The binder covers a surface of a DUF4878 domain-containing protein from a Deltaproteobacteria bacterium where a helix runs beside several strands, mixing charged side chains with small nonpolar patches. Everything said here about structure and binding comes from computational prediction, not measurement.

Target sequence: MKTYSTLLGGIVGLMVLLTSGCGRDLSTAQGVTEEFVDHHYVTFDLQKAKAYAVSLALDKVNDEIRLTTGQKIDASTQKPRVNYRLLEKKEGERRASFLFEGTIQSDDGSSFTRKWLIAARKEGGQWRVSNFSESD

Starting binder sequence: EERLSAEELFEAFAELLEYVAEVARQAGPDAGRFSLDEVYDELSDASNGNYEYVFRDYLTRLARLLESGDFDEESFERFLEEDREDLRFLLEDD

A model of the two together, with the target as the first chain:
């Protein structure tokens, strides 16, 4: 009977190795924050971004959704290319903050940067983005 | 002209919030009549820029909570309990 356990362990181990590099750890403040940043700043999927937002962030995303009602943004919409890197983070037990530098590239090859300050907190045992701010 | 530290800016902001909260509890529907532009300008000047956008966001939310014809006391209390403490966390020195 030990042959079953060895084969099952091998199959599970192989499956884990094949999925290496999968998504973010949403049990952490940084994982939730980067998921929000991807949806809000990179792909402009405001409905998905909304799922990670509370408080000020939720109000802002709802305003953005309301202001873009009637516009169709989909995979065919031409969008700038956006990349980002984490500059600073501060993490506590119930609160965290993250400073990102976003680089926005237009189709004509021009680019510019922005700073994104993201505040996160735990609500109901889950990390959520509570505010996001942008500056030069 | 002397610049306030992040802690001093937070305490000035916290004192404003306590005053506004007291007025709002007593005034009811009239509570949303505060103009916070002068407070924002003062905090922005004292911060020398690095905290400007953070204070603007929290003052904007405060203004929204106060502008409604029906003051939402529960939302205001959540602002005091959670959002103010987020701001404190952002402004604390390491």
């Amino acid at each position: 009977m030990k042959t079953y356990s060895t084969l099952l362990g091998g199959i599970v181990g192989l499956m884990v190795l094949l999925t290496s590099g999968c998504g973010r750890d949403l049990s952490t403040a940084q994982g939730v924050t980067e998921e929000f940043v991807d949806h809000h700043y990179v792909t402009f999927d405001l409905q998905k971004a909304k799922a990670y937002a509370v408080s000020l962030a939720l109000d802002k995303v709802n305003d953005e959704i309301r202001l873009t009602t009637g516009q169709k943004i989909d995979a065919s919409t031409q969008k700038p290319r956006v990349n980002y890197r984490l500059l600073e983070k501060k993490e506590g037990e119930r609160r965290a903050s993250f400073l990102f530098e976003g680089t926005i590239q237009s189709d004509d090859g021009s680019s510019f940067t922005r700073k994104w300050l993201i505040a996160a907190r735990k609500e109901g045992g889950q990390w959520r983005v509570s505010n996001f701010s942008e500056s030069d | 002209e002397e610049r306030l530290s992040a802690e001093e800016l937070f305490e000035a902001f916290a004192e404003l919030l306590e005053y506004v909260a007291e007025v709002a509890r007593q005034a009811g529907p009239d509570a949303g009549r505060f103009s916070l532009d002068e407070v924002y300008d003062e905090l922005s000047d004292a911060s020398n820029g690095n905290y400007e956008y953070v204070f603007r966001d929290y003052l904007t939310r405060l203004a929204r909570l106060l502008e409604s014809g029906d003051f939402d006391e529960e939302s205001f209390e959540r602002f005091l309990e959670e959002d103010r403490e987020d701001l404190r966390f952002l402004l604390e020195d390491d």

The 94-residue binder meets this surface mainly through its third and fourth helices and its tail. Each step changes the template, the best binder so far, and is compared with it.

## Step 1

The changes are D to W at position 57 and R to V at position 61, both in helix 3. D57 pairs with target K60 and hydrogen-bonds to N131 and S133; R61 lies against target S55 and L56 and pairs with D59. Together they produce much looser predicted binding. No reliable pose emerges, perhaps because neither replacement can form a salt bridge.

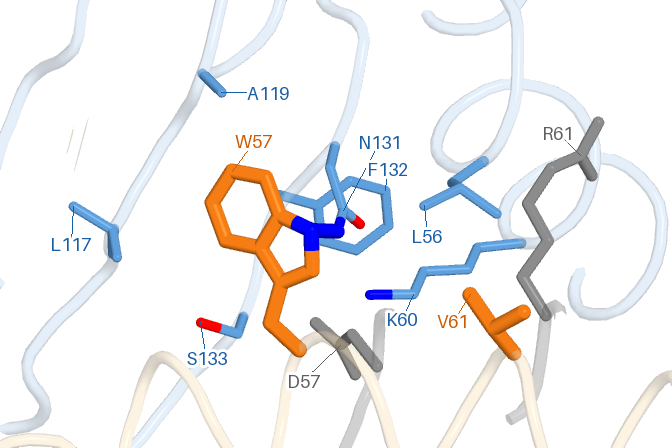
D to W at 57 and R to V at 61 near target L56, K60, N131 and S133, with old side chains gray, new ones orange and target residues blue. Here and below, any dashes link polar atoms that lie close in one sampled model; only those that persist from model to model count as bonds in the text.

## Step 2

This step changes Y to L at position 53, which contacts target S133 and S135, and F to I at position 89, which covers target K90, E91, G92, R95 and A96. The target is expected to find this binder a looser partner. Its placement is uncertain; branched isoleucine may cover that stretch less well than a flat ring.

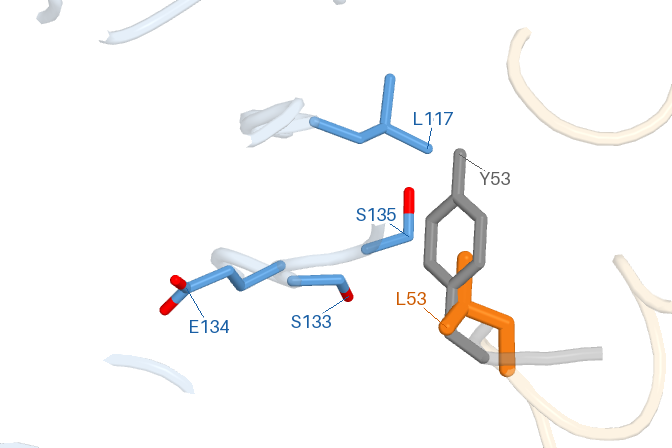
Y to L at 53 near target S133 and S135.

## Step 3

R64 forms a salt bridge with target D63, while D86, in helix 4, pairs with target R95 and R121 and hydrogen-bonds to S130. Carrying R to K at position 64 and D to F at position 86, the binder is greatly impaired in predicted binding. No dependable pose results. Lysine keeps its charge, so removing the acid between the arginines is the likelier cause.

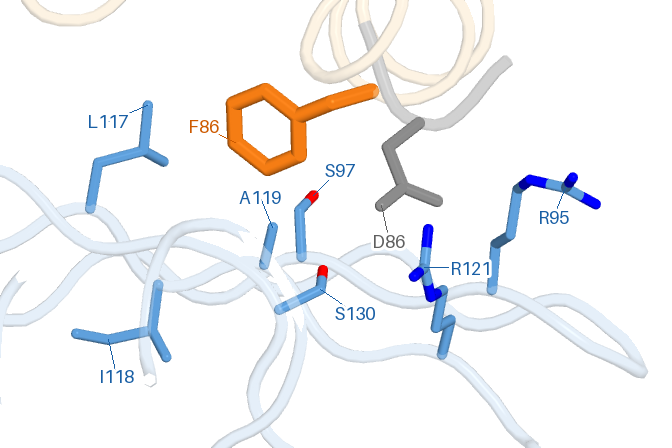
D to F at 86 near target R95, R121 and S130.

## Step 4

The changes are F to R at position 89 and E to D at position 92, whose backbones both hydrogen-bond to target K90. They produce far looser modelled binding, with no settled pose. Arginine plausibly suffers from bringing positive charge toward target K90 and R95.

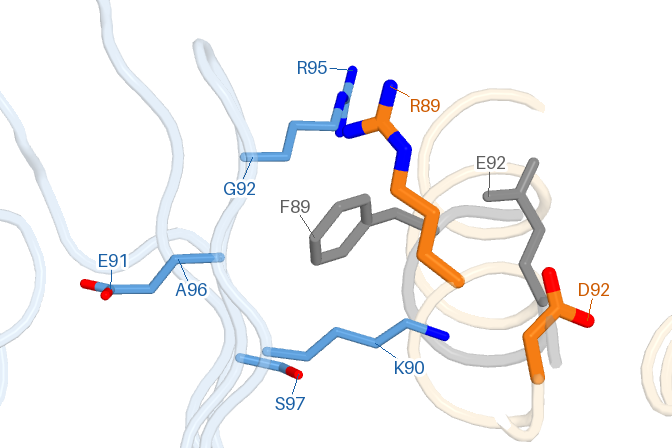
F to R at 89 and E to D at 92 near target K90 and R95.

## Step 5

This step combines R to I at position 64, E to Q at position 82 and L to F at position 90. R64 pairs with target D63, E82 with target R94 and R95, and L90 rests on target L117 and A119. The target is predicted to find this a much looser partner. The pose is unresolved, and lost charges or added bulk could be responsible.

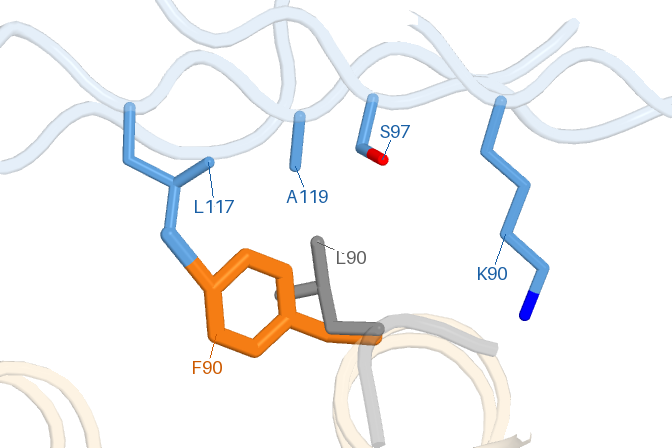
L to F at 90 near target L117 and A119.

## Step 6

Y53 rests on target S133 and S135, and R64 pairs with target D63. Carrying Y to G at position 53 and R to K at position 64, the binder is essentially unchanged in predicted binding. G53 makes no lasting contact, K64 only grazes D63, and binder D57 loses its hydrogen bond to target S133. These contacts seem dispensable, which points toward positions 89 and 86 in steps 2 and 3.

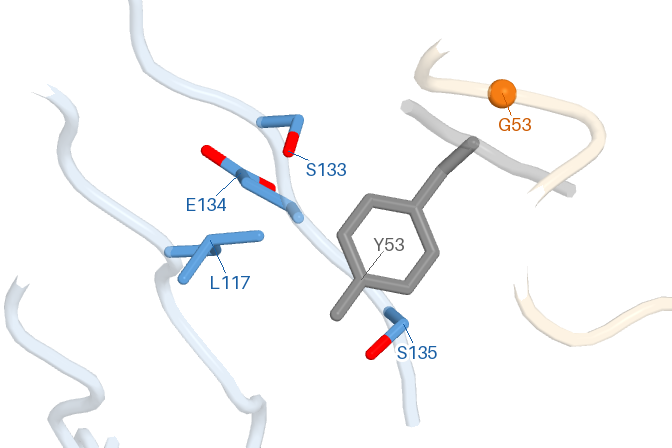
Y to G at 53 near target S133 and S135.

## Step 7

The changes are L to T at position 90, which touches target L117 and A119, and D to N at position 94, which lies against target K90. They produce tighter predicted binding, and this variant becomes the template.

T90 rests on target S97 and L117, with a backbone hydrogen bond to target K90, while N94 keeps the old contact. Binder E81, D86 and F89 gain contacts with target R95, R121 and S97, respectively. A smaller residue may let helix 4 settle closer, though neither change is tested alone.

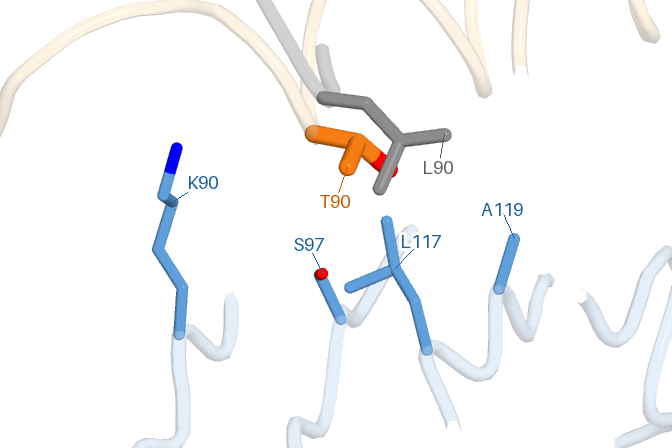
L to T at 90 near target K90, S97 and L117.

## Step 8

This step changes Y to K at position 53, which touches target S135, and E to K at position 82, which pairs with target R95 and R121. The target is expected to find this a far looser partner. No credible pose appears, probably because K82 faces arginines that repel it.

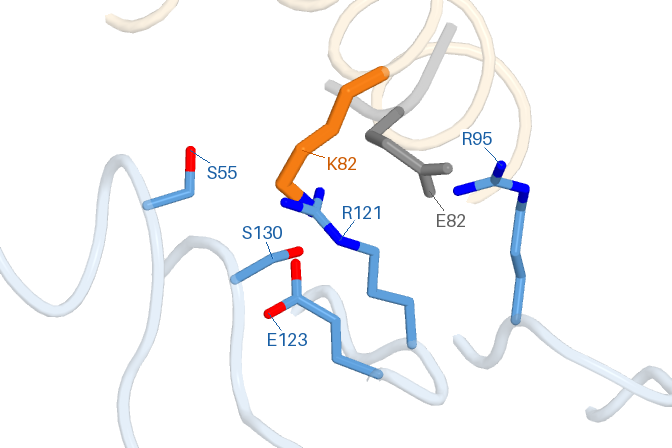
E to K at 82 near target R95 and R121.

## Step 9

R61 contacts target L56 and D59, and F89 spans target K90, E91, G92 and R95 through S97. Carrying R to Y at position 61 and F to L at position 89, the binder is severely impaired in modelled binding. Its placement is unclear. As in steps 2 and 4, the ring at 89 is gone, suggesting that hydrophobicity alone is insufficient there.

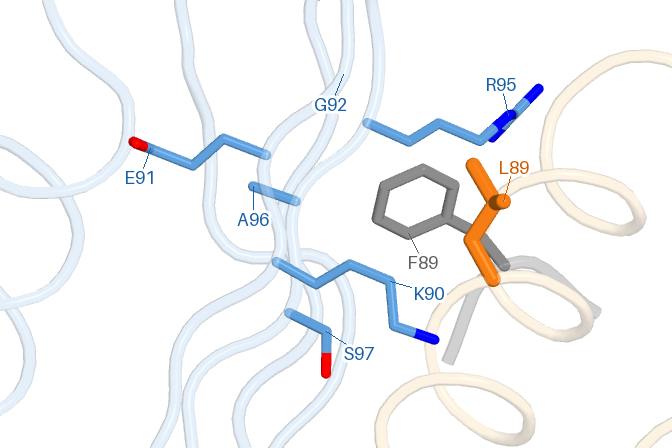
F to L at 89 near target K90, G92 and R95.

## Step 10

The changes are E to D at position 82 and D to N at position 86, both salt-bridged to target R95 and R121. They produce much looser predicted binding, without a trustworthy pose. Shortening one acid and neutralizing the other may leave the arginines poorly matched.

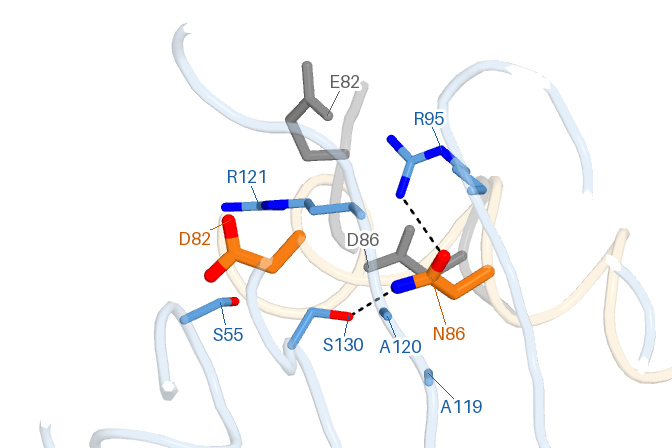
E to D at 82 and D to N at 86 near target R95 and R121.

## Step 11

This step pairs R to K at position 61, which contacts target L56 and D59, with E to D at position 82, which bridges to target R95 and R121. The target is predicted to find this a roughly unchanged partner.

K61 keeps only the L56 contact. D82 retains a backbone hydrogen bond to R95 and rests on R121, but loses its salt bridges and approaches the like-charged target E123. This tolerance implicates N86 in step 10.

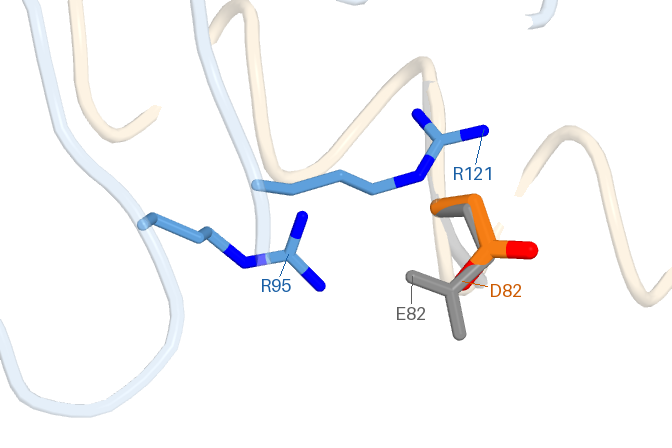
E to D at 82 near target R95 and R121.

## Step 12

Binder N50, in a loop, has no lasting target contact, while R61 touches target L56 and pairs with D59. Carrying N to R at position 50 and R to Y at position 61, the binder is improved in predicted binding and becomes the template.

Y61 lies across target S55, L56 and D59, and R50 stays clear of the target. Binder Y58 gains contact with target N131 as D57 loses its hydrogen bond there. Broader packing may compensate for the salt bridge, although R50 could contribute indirectly. Leucine at 89 now looks the likelier problem in step 9.

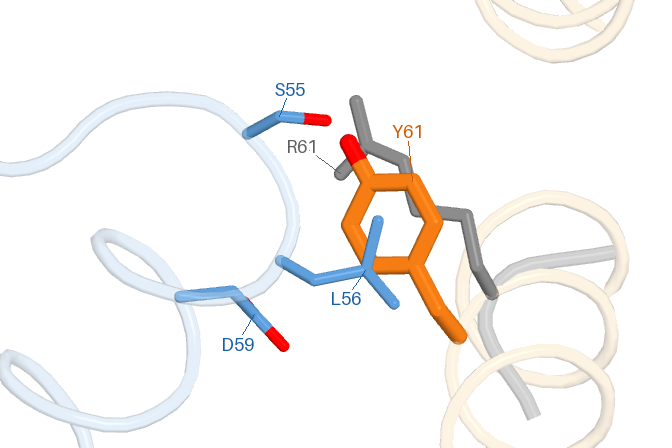
R to Y at 61 near target S55, L56 and D59.

## Step 13

The changes are Y to R at position 61, which covers target S55, L56 and D59, and T to L at position 90, which hydrogen-bonds to target S97 and K90. These reversions produce looser computed binding.

R61 regains the D59 salt bridge and L90 returns to target L117 and A119, but binder Y58, D86 and F89 lose their packing on target N131, R121 and S97. This fits the idea that threonine permits closer seating, without isolating it.

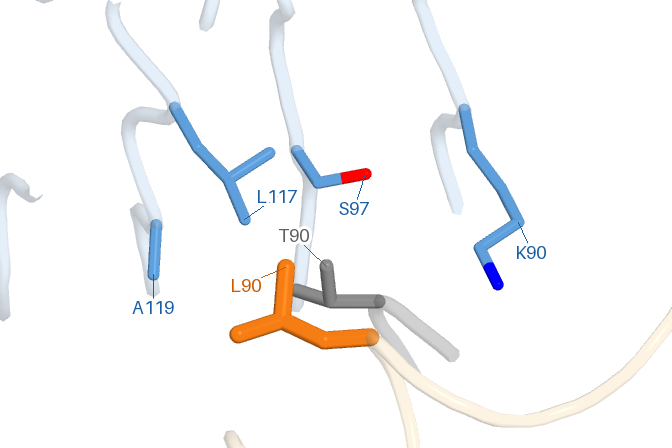
T to L at 90 near target S97, L117 and A119.

## Step 14

This step changes Y to P at position 61, against target S55, L56 and D59, and D to N at position 86, against target R95, R121 and S130. The target is expected to find this a much looser partner. No firm pose is found; proline may distort helix 3, and asparagine again removes the charge at 86.

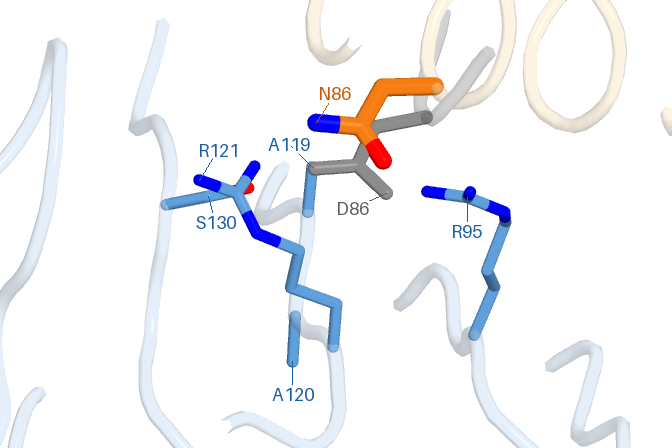
D to N at 86 near target R95, R121 and S130.

## Step 15

Y53 touches target L117, S133 and S135, Y61 covers target S55, L56 and D59, and the E92 backbone bonds to target K90. Carrying Y to M at position 53, Y to A at position 61 and E to A at position 92, the binder is about unchanged in predicted binding.

M53 brushes target S133 and E134, A61 still touches L56, and A92 keeps the backbone bond. Binder D57 regains target N131, while R64 loses its pairing with target D59. None of the replaced side chains appears essential, even the ring at 61.

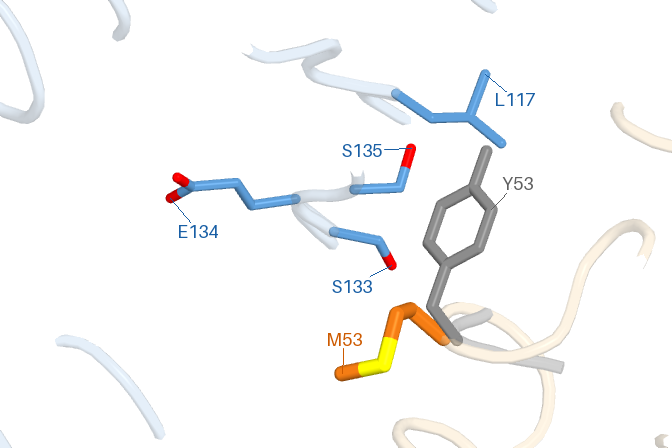
Y to M at 53 near target S133 and E134.

## Step 16

The changes are D to L at position 57, R to N at position 64 and L to V at position 91. D57 engages target K60 and S133, R64 pairs with target D59 and D63, and L91 skims target K90. They produce far looser predicted binding and no convincing pose. As in step 1, losing the acid at 57 is a plausible cause.

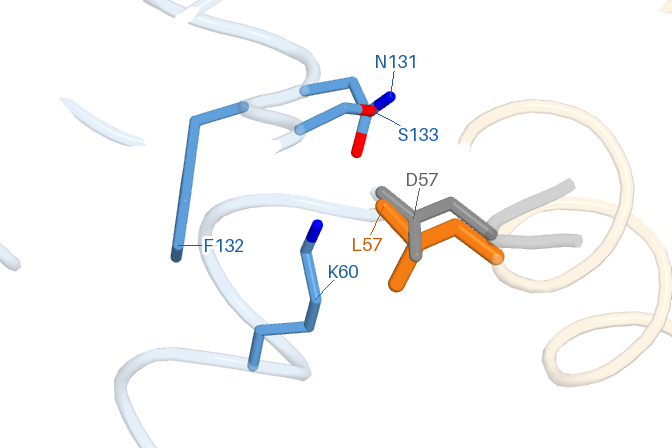
D to L at 57 near target K60 and S133.

## Step 17

This step combines A to R at position 6, A to I at position 46 and Y to K at position 53. The alanines, in helices 1 and 2, make no sustained target contact; Y53 rests on target L117, S133 and S135. The target is predicted to find this a much tighter partner, and it becomes the template.

R6 and I46 remain off the interface, and K53 only brushes target S133 and E134. The contacts do not explain the gain, which might involve the binder's own fold. The result does point to K82 as the liability in step 8.

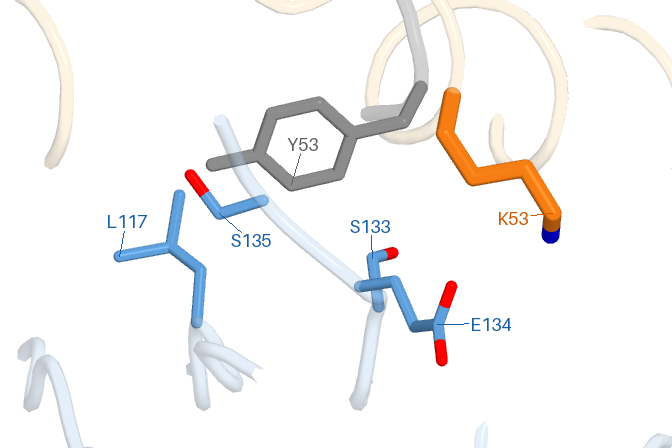
Y to K at 53 near target S133 and E134.

## Step 18

Y58 rests on target L56 and N131, while D83 hydrogen-bonds to target S55, touches L56 and pairs with R121. Carrying Y to K at position 58 and D to I at position 83, the binder is greatly impaired in predicted binding. The pose is undetermined; the changes likely disturb both packing around L56 and pairing with R121.

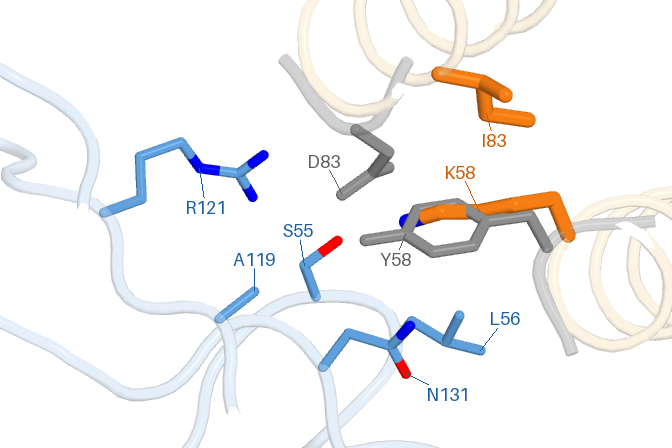
Y to K at 58 and D to I at 83 near target S55, L56, R121 and N131.

## Step 19

The changes are A to R at position 27, away from the interface, and Y to E at position 51, which grazes target D136. They produce looser modelled binding.

Neither new residue holds a target contact. Binder E85 gains contact with target R95, but E81 loses its backbone bond there, and V54 leaves target L117 and S133. Repulsion between E51 and target D136 could shift the binder.

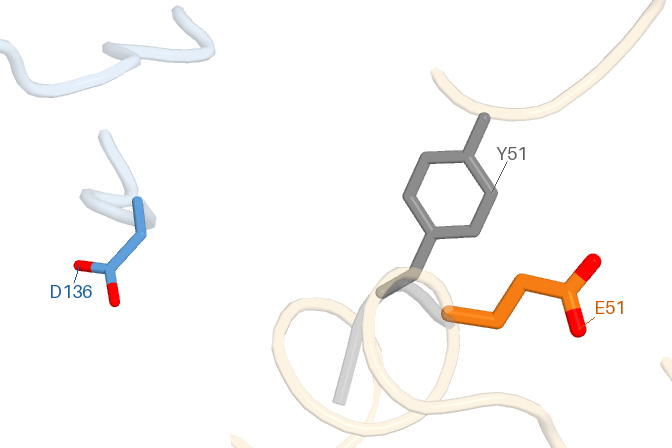
Y to E at 51 near target D136.

## What the predictions favor

The best design comes from step 17 and carries R6, I46, R50, K53, Y61, T90 and N94. It is predicted to bind far more tightly than the starting binder, with a confidently modelled interface.

Final binder sequence: EERLSREELFEAFAELLEYVAEVARQAGPDAGRFSLDEVYDELSDISNGRYEKVFRDYLTYLARLLESGDFDEESFERFLEEDREDLRFTLEDN

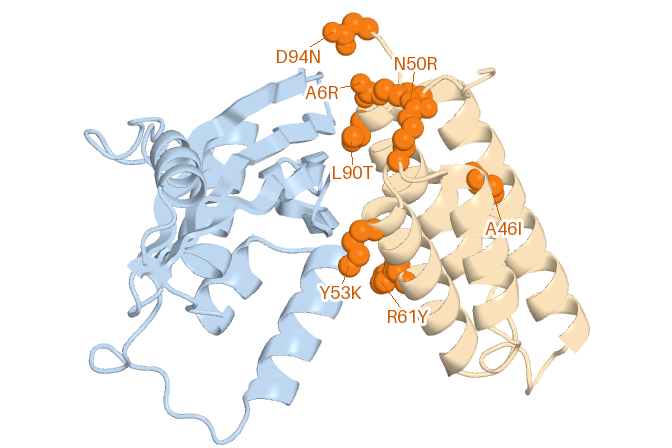
The final complex, with the target pale blue, the binder pale orange and side chains that differ from the start as orange spheres.

Because changes come in groups, preferences at single positions are inferences. On helix 4, the predictions favor acids at binder positions 82, 83 and 86, facing target R95 and R121. Position 82 accepts E or D, whereas every variant lacking D86 fares much worse. They also favor the flat ring of F89 over the target stretch from K90 to A96, and small, polar T90 beside target S97 and L117. In the tail, position 92 bonds to target K90 through its backbone, and N94 adds a hydrogen bond.

On helix 3, the predictions favor D57 opposite target K60, Y58 against target L56, and V54 on target L117 and S133. Tyrosine suits 61, though smaller or basic residues can serve; 64 accepts R or K near target D63, and 53 needs no ring. They argue against neutralizing 57 or 86, placing a positive charge at 82 or 89, replacing the ring at 89 with an aliphatic side chain, and putting proline within helix 3.